# Side-chain recognition between a minibinder and a DUF6888 protein

The starting design was a helical minibinder of 94 residues, and it had no well-defined position on its target, a DUF6888 domain-containing protein from Cyanobacteriota.

Target sequence: MPTVEQALSCVRVCQMLSNLYQQIYLFRYDSNYKTIFILARNDNNEELQIVIFANGIWRFIDDETQL

Starting design: MSEEEKFKEIAKALGLDPDEQWEYFKRLYEKRKKGKKEDIIEILIEAVKELLKKDIDKDKDKKRKLFKRIVFAAIGYESPEEAKEMIKEILKSQ

Modelled complex:
Amino acid sequence: MPTVEQALSCVRVCQMLSNLYQQIYLFRYDSNYKTIFILARNDNNEELQIVIFANGIWRFIDDETQL
Amino acid sequence: MSEEEKFKEIAKALGLDPDEQWEYFKRLYEKRKKGKKEDIIEILIEAVKELLKKDIDKDKDKKRKLFKRIVFAAIGYESPEEAKEMIKEILKSQ
Repeated sequence: MPTVEQALSCVRVCQMLSNLYQQIYLFRYDSNYKTIFILARNDNNEELQIVIFANGIWRFIDDETQL
Repeated sequence: MSEEEKFKEIAKALGLDPDEQWEYFKRLYEKRKKGKKEDIIEILIEAVKELLKKDIDKDKDKKRKLFKRIVFAAIGYESPEEAKEMIKEILKSQ
């Protein structure tokens, strides 16, 4: 189960994505690491990757960064 | 000083191409069409001041990605307070 902090941050992140018309292609919770991963793209196929940690902190991630 | 000029000055302060960054800002703002450019750009000015205090050893490509993420959050916010909090989280990851 996601934490309360993750759920609140997820709402804020998804509102930001929706406000800027991003399409979510993957939304996955990993129960081992308690992380939420979001893969989104705009209509130019520019990708955004976001992780939300159990404490509610979220970050953009780079392909080269192992987060 | 115009909003465009203020924006380009902070992009230059980070060593970034001001025209490239301004086109990114315009593309996002025109899709969103919410909030005043002045208010958004004031949020960005404060974020860049924070960024300049912290760091400097990042290469240009990493700074460009970071700045675009800050612009994305500043335009995508539901409220100015939410945008500032989201930007603080982005900056903490640095």

All structures and effects described here are computed predictions, plausible but untested by experiment. Mutations were made only in the binder, and each mutant was compared with its parent, the best design up to that point.

## R69Q+G76A

Arg69 and Gly76, both in helix 4, had no assignable partners at the start. Replacing them was predicted to boost binding, and this mutant became the parent.

The binder now adopted a defined pose. Gln69 hydrogen-bonded to the backbone of target Trp58 and lay along the strand formed by Trp58, Arg59 and Phe60. Ala76 rested on Met16 and Leu20 of a target helix, its backbone hydrogen-bonded to target Asn19. A neutral amide probably suited the neighborhood of target Arg59 better than another positive charge, while alanine could both steady the helix and add packing. Their contributions were not separated.

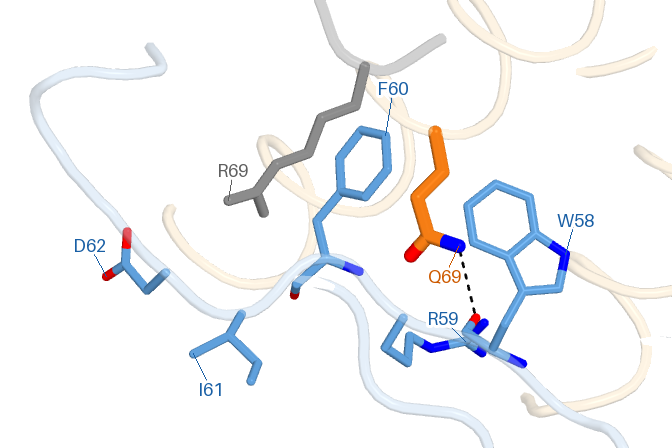
R69Q, with the old side chain in gray, the new one in orange, and target residues including Trp58, Arg59 and Phe60 in blue. These views use one predicted model apiece and draw its polar contacts as dashes; the text counts only contacts that most of the models share.

## K68M+A76N+I90W

Lys68 lay against target Phe60 and Leu67, Ala76 against target Met16 and Leu20, and Ile90, in helix 5, against target Trp58. The combination was predicted to be strongly deleterious. No reliable pose remained, perhaps because polar asparagine suited the nonpolar patch poorly or tryptophan crowded the interface.

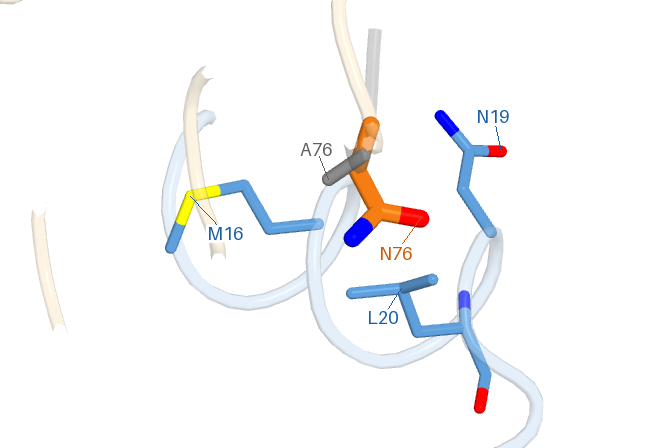
A76N overlaid on the parent's pose, beside target Met16, Asn19 and Leu20.

## R32V+R64V+F72K

Arg32, in helix 2, touched target Asn19 and Leu20. In helix 4, Arg64 had no lasting partner, whereas Phe72 nestled among target Met16, Leu17, Leu20, Leu48 and Phe60. Predicted binding fell sharply, and the binder's placement became uncertain. The cost of burying a charged lysine in that hydrophobic cluster was the likeliest cause.

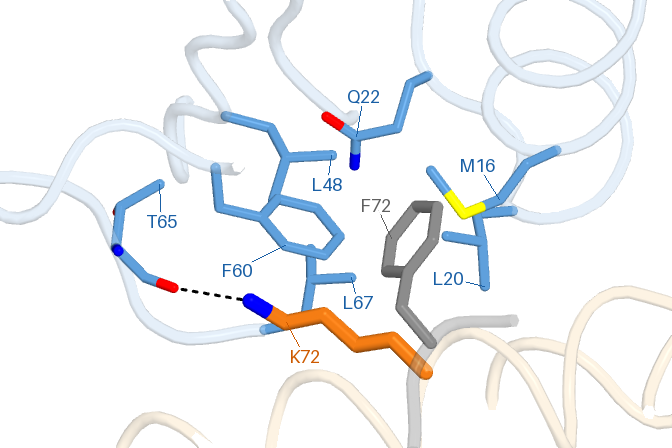
F72K with target residues including Met16, Leu20, Leu48 and Phe60.

## D61K+Q69F

Asp61, in helix 4, made no consistent contact, while Gln69 held the backbone of target Trp58. This pair of mutations was predicted to diminish binding greatly, leaving no defined interface. A phenyl ring cannot replace an amide's hydrogen bond, although the charge reversal may also have mattered.

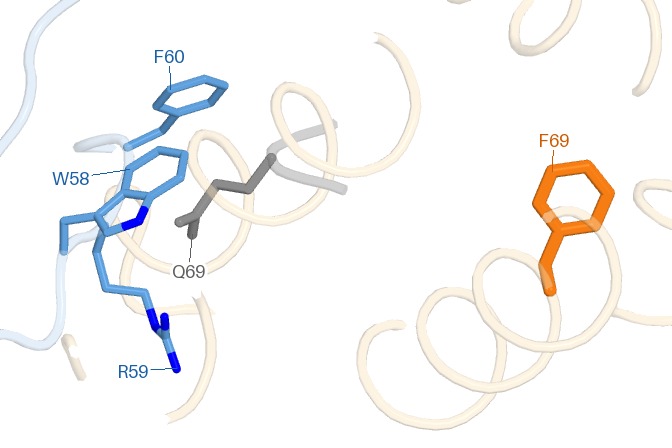
Q69F overlaid on the parent's pose, beside target Trp58, Arg59 and Phe60.

## L66S+A76K

Leu66, in helix 4, had no regular partner, and Ala76 faced target Met16 and Leu20. A large loss of binding was predicted, with no settled pose. Lysine was probably too long and polar for the alanine site, and serine may have weakened the binder's helix.

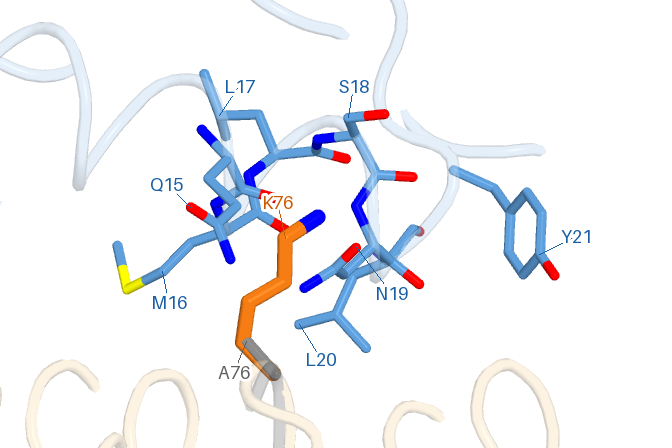
A76K overlaid on the parent's pose, beside target residues Gln15 through Tyr21.

## Y24W+Q69K+A76G

Tyr24, in helix 2, grazed target Phe60, while Gln69 and Ala76 met the target's strand and helix, respectively. Together the mutations were predicted to be highly deleterious. The binder could no longer be placed reliably, plausibly because lysine returned a positive charge near target Arg59 and glycine removed a packing methyl group.

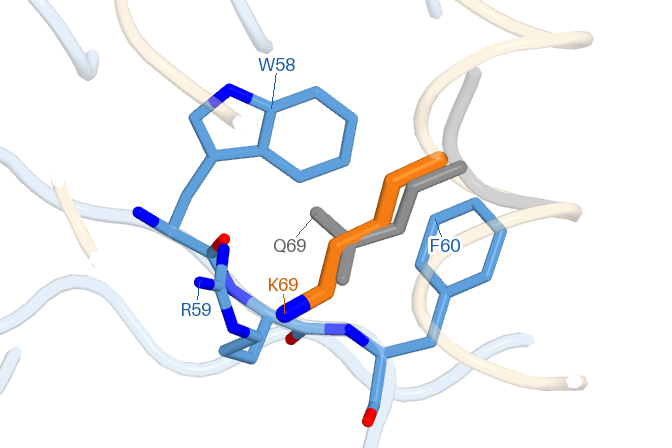
Q69K overlaid on the parent's pose, beside target Trp58, Arg59 and Phe60.

## K65I+K68A+A76G

Along helix 4, Lys65 touched target Asp62, Lys68 target Phe60 and Leu67, and Ala76 target Met16 and Leu20. These mutations were predicted to diminish binding, though less severely than the preceding set. The pose was again unresolved. Shortening residues 68 and 76 presumably removed useful nonpolar surface.

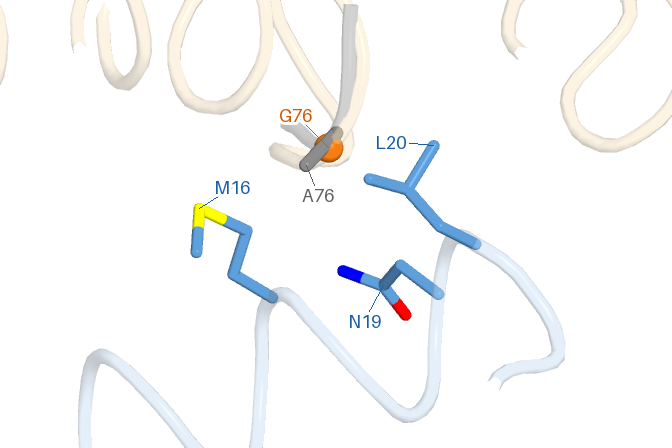
A76G with target Met16, Asn19 and Leu20.

## Q69F+A76T

Gln69 hydrogen-bonded to target Trp58, and Ala76 fitted against target Met16 and Leu20. Changing both was predicted to be very deleterious, and no clear binding mode emerged. Besides the loss of the amide, threonine's branched side chain may have fitted poorly between the helices.

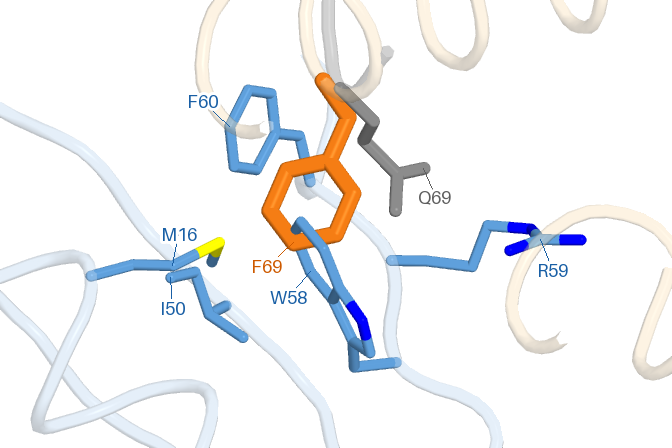
Q69F overlaid on the parent's pose, with target residues including Met16, Ile50, Trp58 and Phe60.

## K68L+Q69W+I90D

Lys68 leaned on target Phe60 and Leu67, while Gln69 and Ile90 both engaged target Trp58. Modelled binding was greatly diminished, and no contacts could be assigned. Tryptophan probably could not reproduce glutamine's geometry, and aspartate introduced charge where a hydrocarbon had met an aromatic residue.

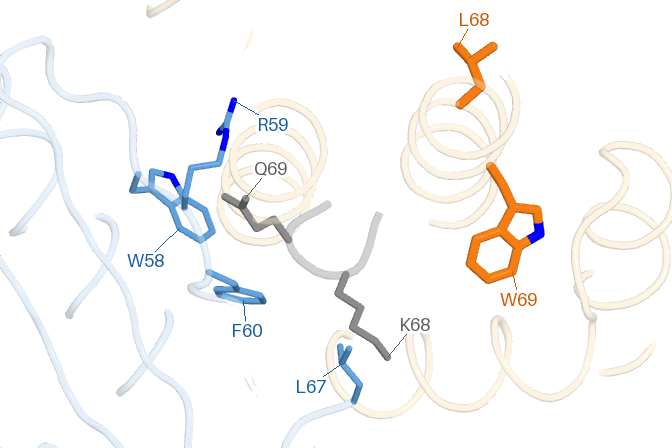
Q69W and K68L overlaid on the parent's pose, beside target Trp58, Arg59, Phe60 and Leu67.

## R32E+R64V+Q69L

Arg32 contacted target Asn19 and Leu20, Arg64 lacked a steady partner, and Gln69 lay on the target strand. The predicted effect was strongly deleterious, with no dependable pose. Leucine approximates glutamine's size without its hydrogen bonding, suggesting that shape was insufficient, though the arginine replacements confounded the comparison.

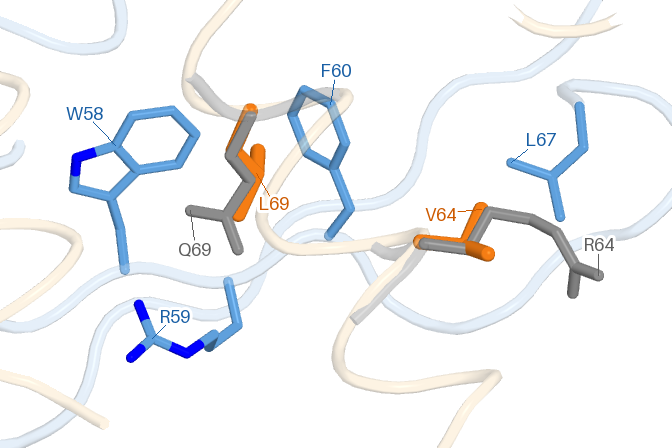
Q69L and R64V overlaid on the parent's pose, beside target Trp58, Arg59, Phe60 and Leu67.

## K68T+Q69A+A76G

Lys68 and Gln69 shared target Phe60, and Ala76 covered target Met16 and Leu20. Shrinking all three was predicted to diminish binding severely. The binder lost its defined position, probably because its hold on the target's strand and helix weakened together.

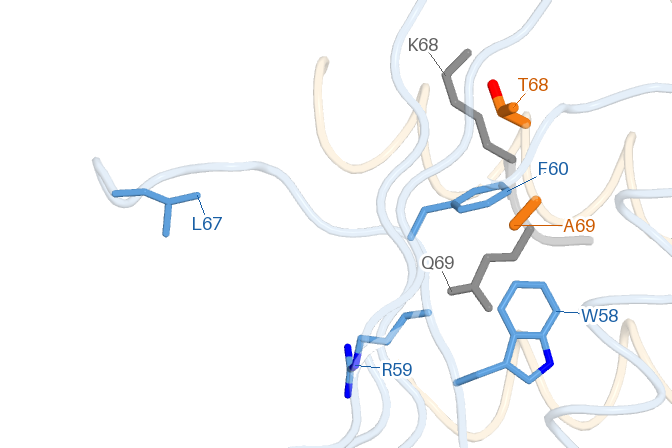
Q69A and K68T with target Trp58, Arg59, Phe60 and Leu67.

## K65I+M86F+S93E

Lys65 touched target Asp62, and Met86, in helix 5, reached target Arg12, Met16 and Trp58. Ser93, in the terminal loop, contacted target Ile57 and hydrogen-bonded to target Arg59. The combination was predicted to be beneficial, and all three mutations were carried forward.

Ile65 now packed against target Phe60 and Phe86 against target Trp58, whereas Glu93 only brushed target Ile57 and Arg59. Binder Phe72 lost contact with target Leu17. Nonpolar packing on the two target aromatics may have outweighed the lost contacts, but no single mutation could be credited.

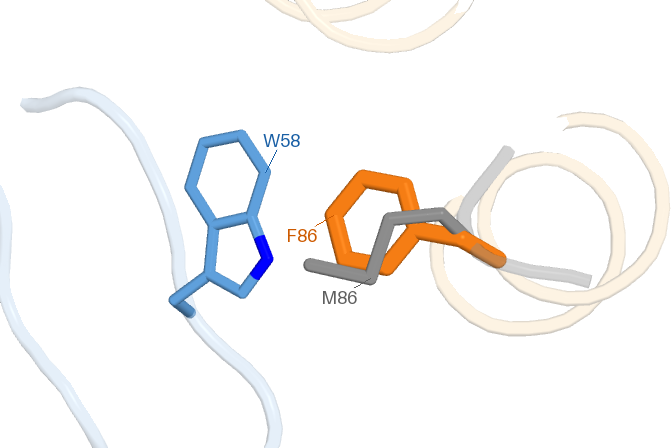
M86F beside target Trp58, with the earlier binder overlaid on the mutant's pose.

## R32T+E93Q

In the new parent, Arg32 rested on target Leu20, and Glu93 skimmed target Ile57 and Arg59. The changes were predicted to be deleterious. Thr32 contacted target Leu20 and Tyr21, and Gln93 packed against target Ile57, so the contacts did not explain the decline.

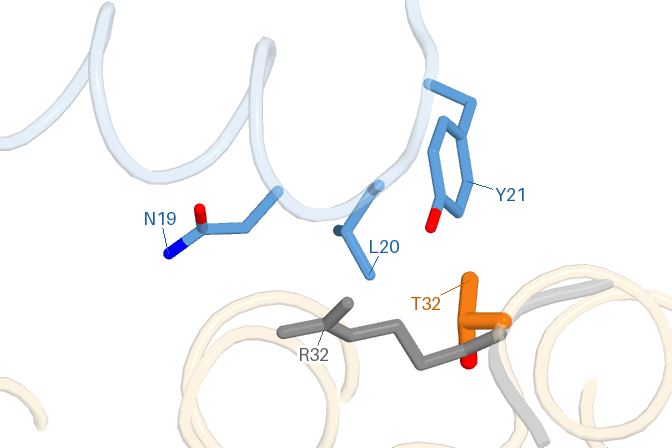
R32T beside target Asn19, Leu20 and Tyr21, with the parent overlaid on the mutant's pose.

## F72S+F86Y+E89R

Phe72 sat among target Met16, Leu20, Leu48 and Phe60. In helix 5, Phe86 met target Trp58 and Glu89 lightly touched target Ile57. Binding was predicted to drop steeply, and the pose became indeterminate. Serine probably left the hydrophobic site unfilled, although the other changes may have contributed.

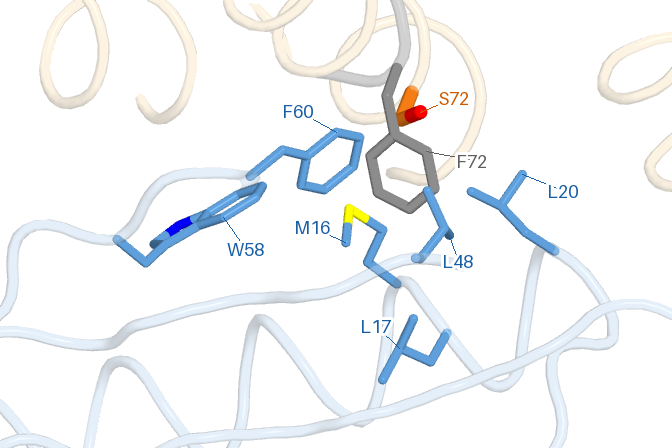
F72S with target Met16, Leu17, Leu20, Leu48, Trp58 and Phe60.

## K63Y+K68V+Q69A

Lys63, in helix 4, had no persistent contact, Lys68 touched target Phe60, and Gln69 in this parent hydrogen-bonded to the backbones of both target Trp58 and Phe60. The mutations were predicted to be markedly deleterious, leaving no trustworthy pose. Alanine's inability to form those bonds offered the simplest explanation.

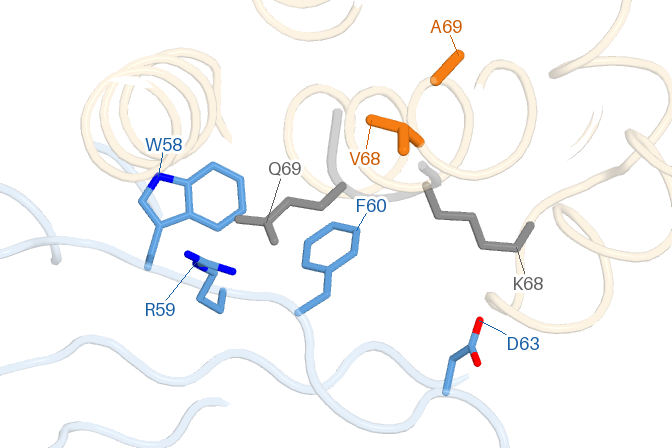
Q69A and K68V overlaid on the parent's pose, beside target Trp58, Arg59, Phe60 and Asp63.

## R64Y+Q69D+E93M

Arg64 in this parent formed a salt bridge with target Asp63, Gln69 gripped the target strand, and Glu93 lay loosely by target Ile57 and Arg59. Replacing them was predicted to diminish binding greatly. No interface was resolved. Aspartate is shorter than glutamine and lacks its hydrogen-bond donor, which probably compounded the loss of the salt bridge.

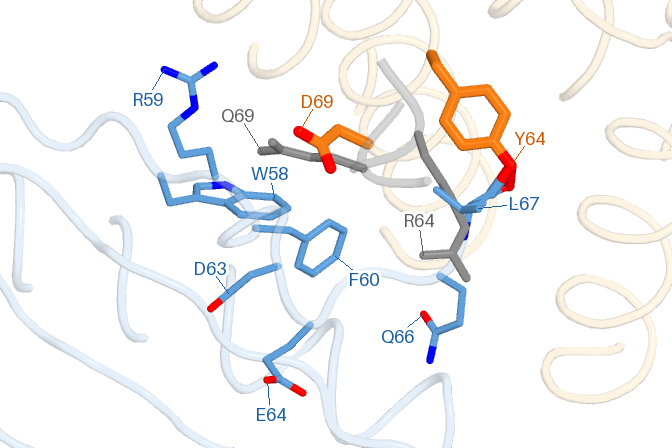
Q69D and R64Y with target residues including Trp58, Arg59, Phe60 and Asp63.

## K37L+K60P+Y77G

Neither Lys37, in helix 3, nor Lys60, in helix 4, engaged the target consistently. The loop residue Tyr77 packed against target Arg12 and Met16 and hydrogen-bonded to target Trp58. These mutations were predicted to boost binding greatly and were retained.

None of the new residues made a lasting target contact. Elsewhere, binder Phe72 regained target Leu17 and binder Glu82 hydrogen-bonded to target Gln15, although binder Phe86 left target Trp58 and binder Asp61 approached the like-charged target Asp62. Removing the bulky tyrosine may have let the binder settle against the target helix, but leucine or proline could also have acted through the binder's fold.

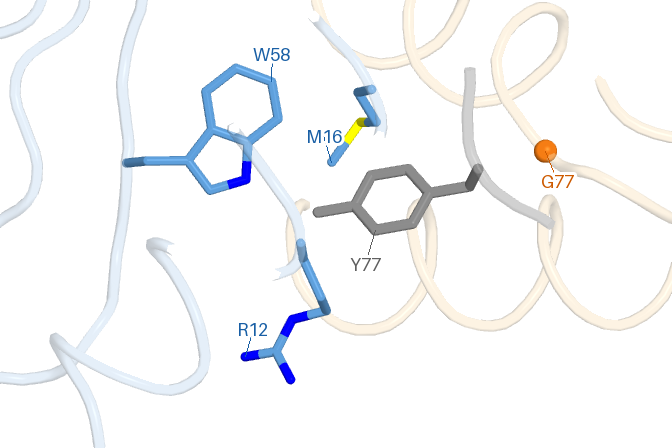
Y77G with target Arg12, Met16 and Trp58.

## The resulting design and the target's preferences

The best design carried R69Q+G76A, K65I+M86F+S93E and K37L+K60P+Y77G. Its modelled interface was well defined, and its predicted binding far exceeded that of the starting design.

Final sequence: MSEEEKFKEIAKALGLDPDEQWEYFKRLYEKRKKGKLEDIIEILIEAVKELLKKDIDKDPDKKRILFKQIVFAAIAGESPEEAKEFIKEILKEQ

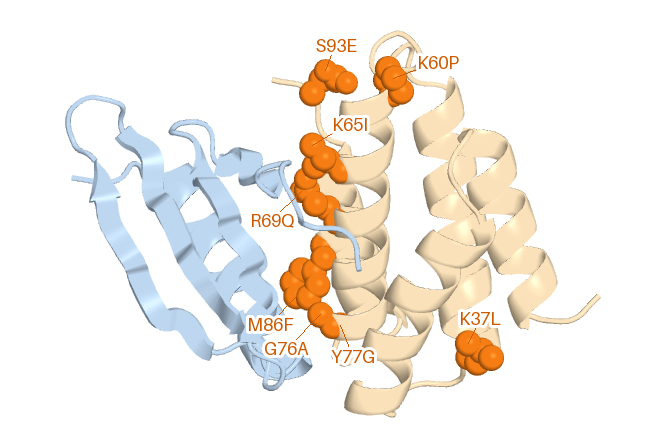
The final complex, with the target in pale blue, the binder in pale orange, and side chains that differ from the start as orange spheres.

The predictions favored a binder whose helix 4 spanned the target's hydrophobic helix face and neighboring strand. Three binder positions appeared central: glutamine at 69 to hydrogen-bond with the backbone of target Trp58 and Phe60, phenylalanine at 72 to fill the cluster around target Leu17 and Leu48, and a small, nonpolar alanine at 76 against target Met16 and Leu20. Because mutations always came in groups, these assignments remained inferences.

Around this center, the favored design placed Ile65 and Lys68 on target Phe60, Ile90 on target Trp58, and Phe86 on target Arg12 and Met16, with glycine at loop position 77. Polar contacts lined the rim, including salt bridges from binder Arg27, Lys31 and Glu89 to target Glu46, Asp43 and Arg12, respectively. The predictions disfavored combinations that replaced the amide at 69, put a polar or charged residue at 72, or made residue 76 larger or smaller than alanine.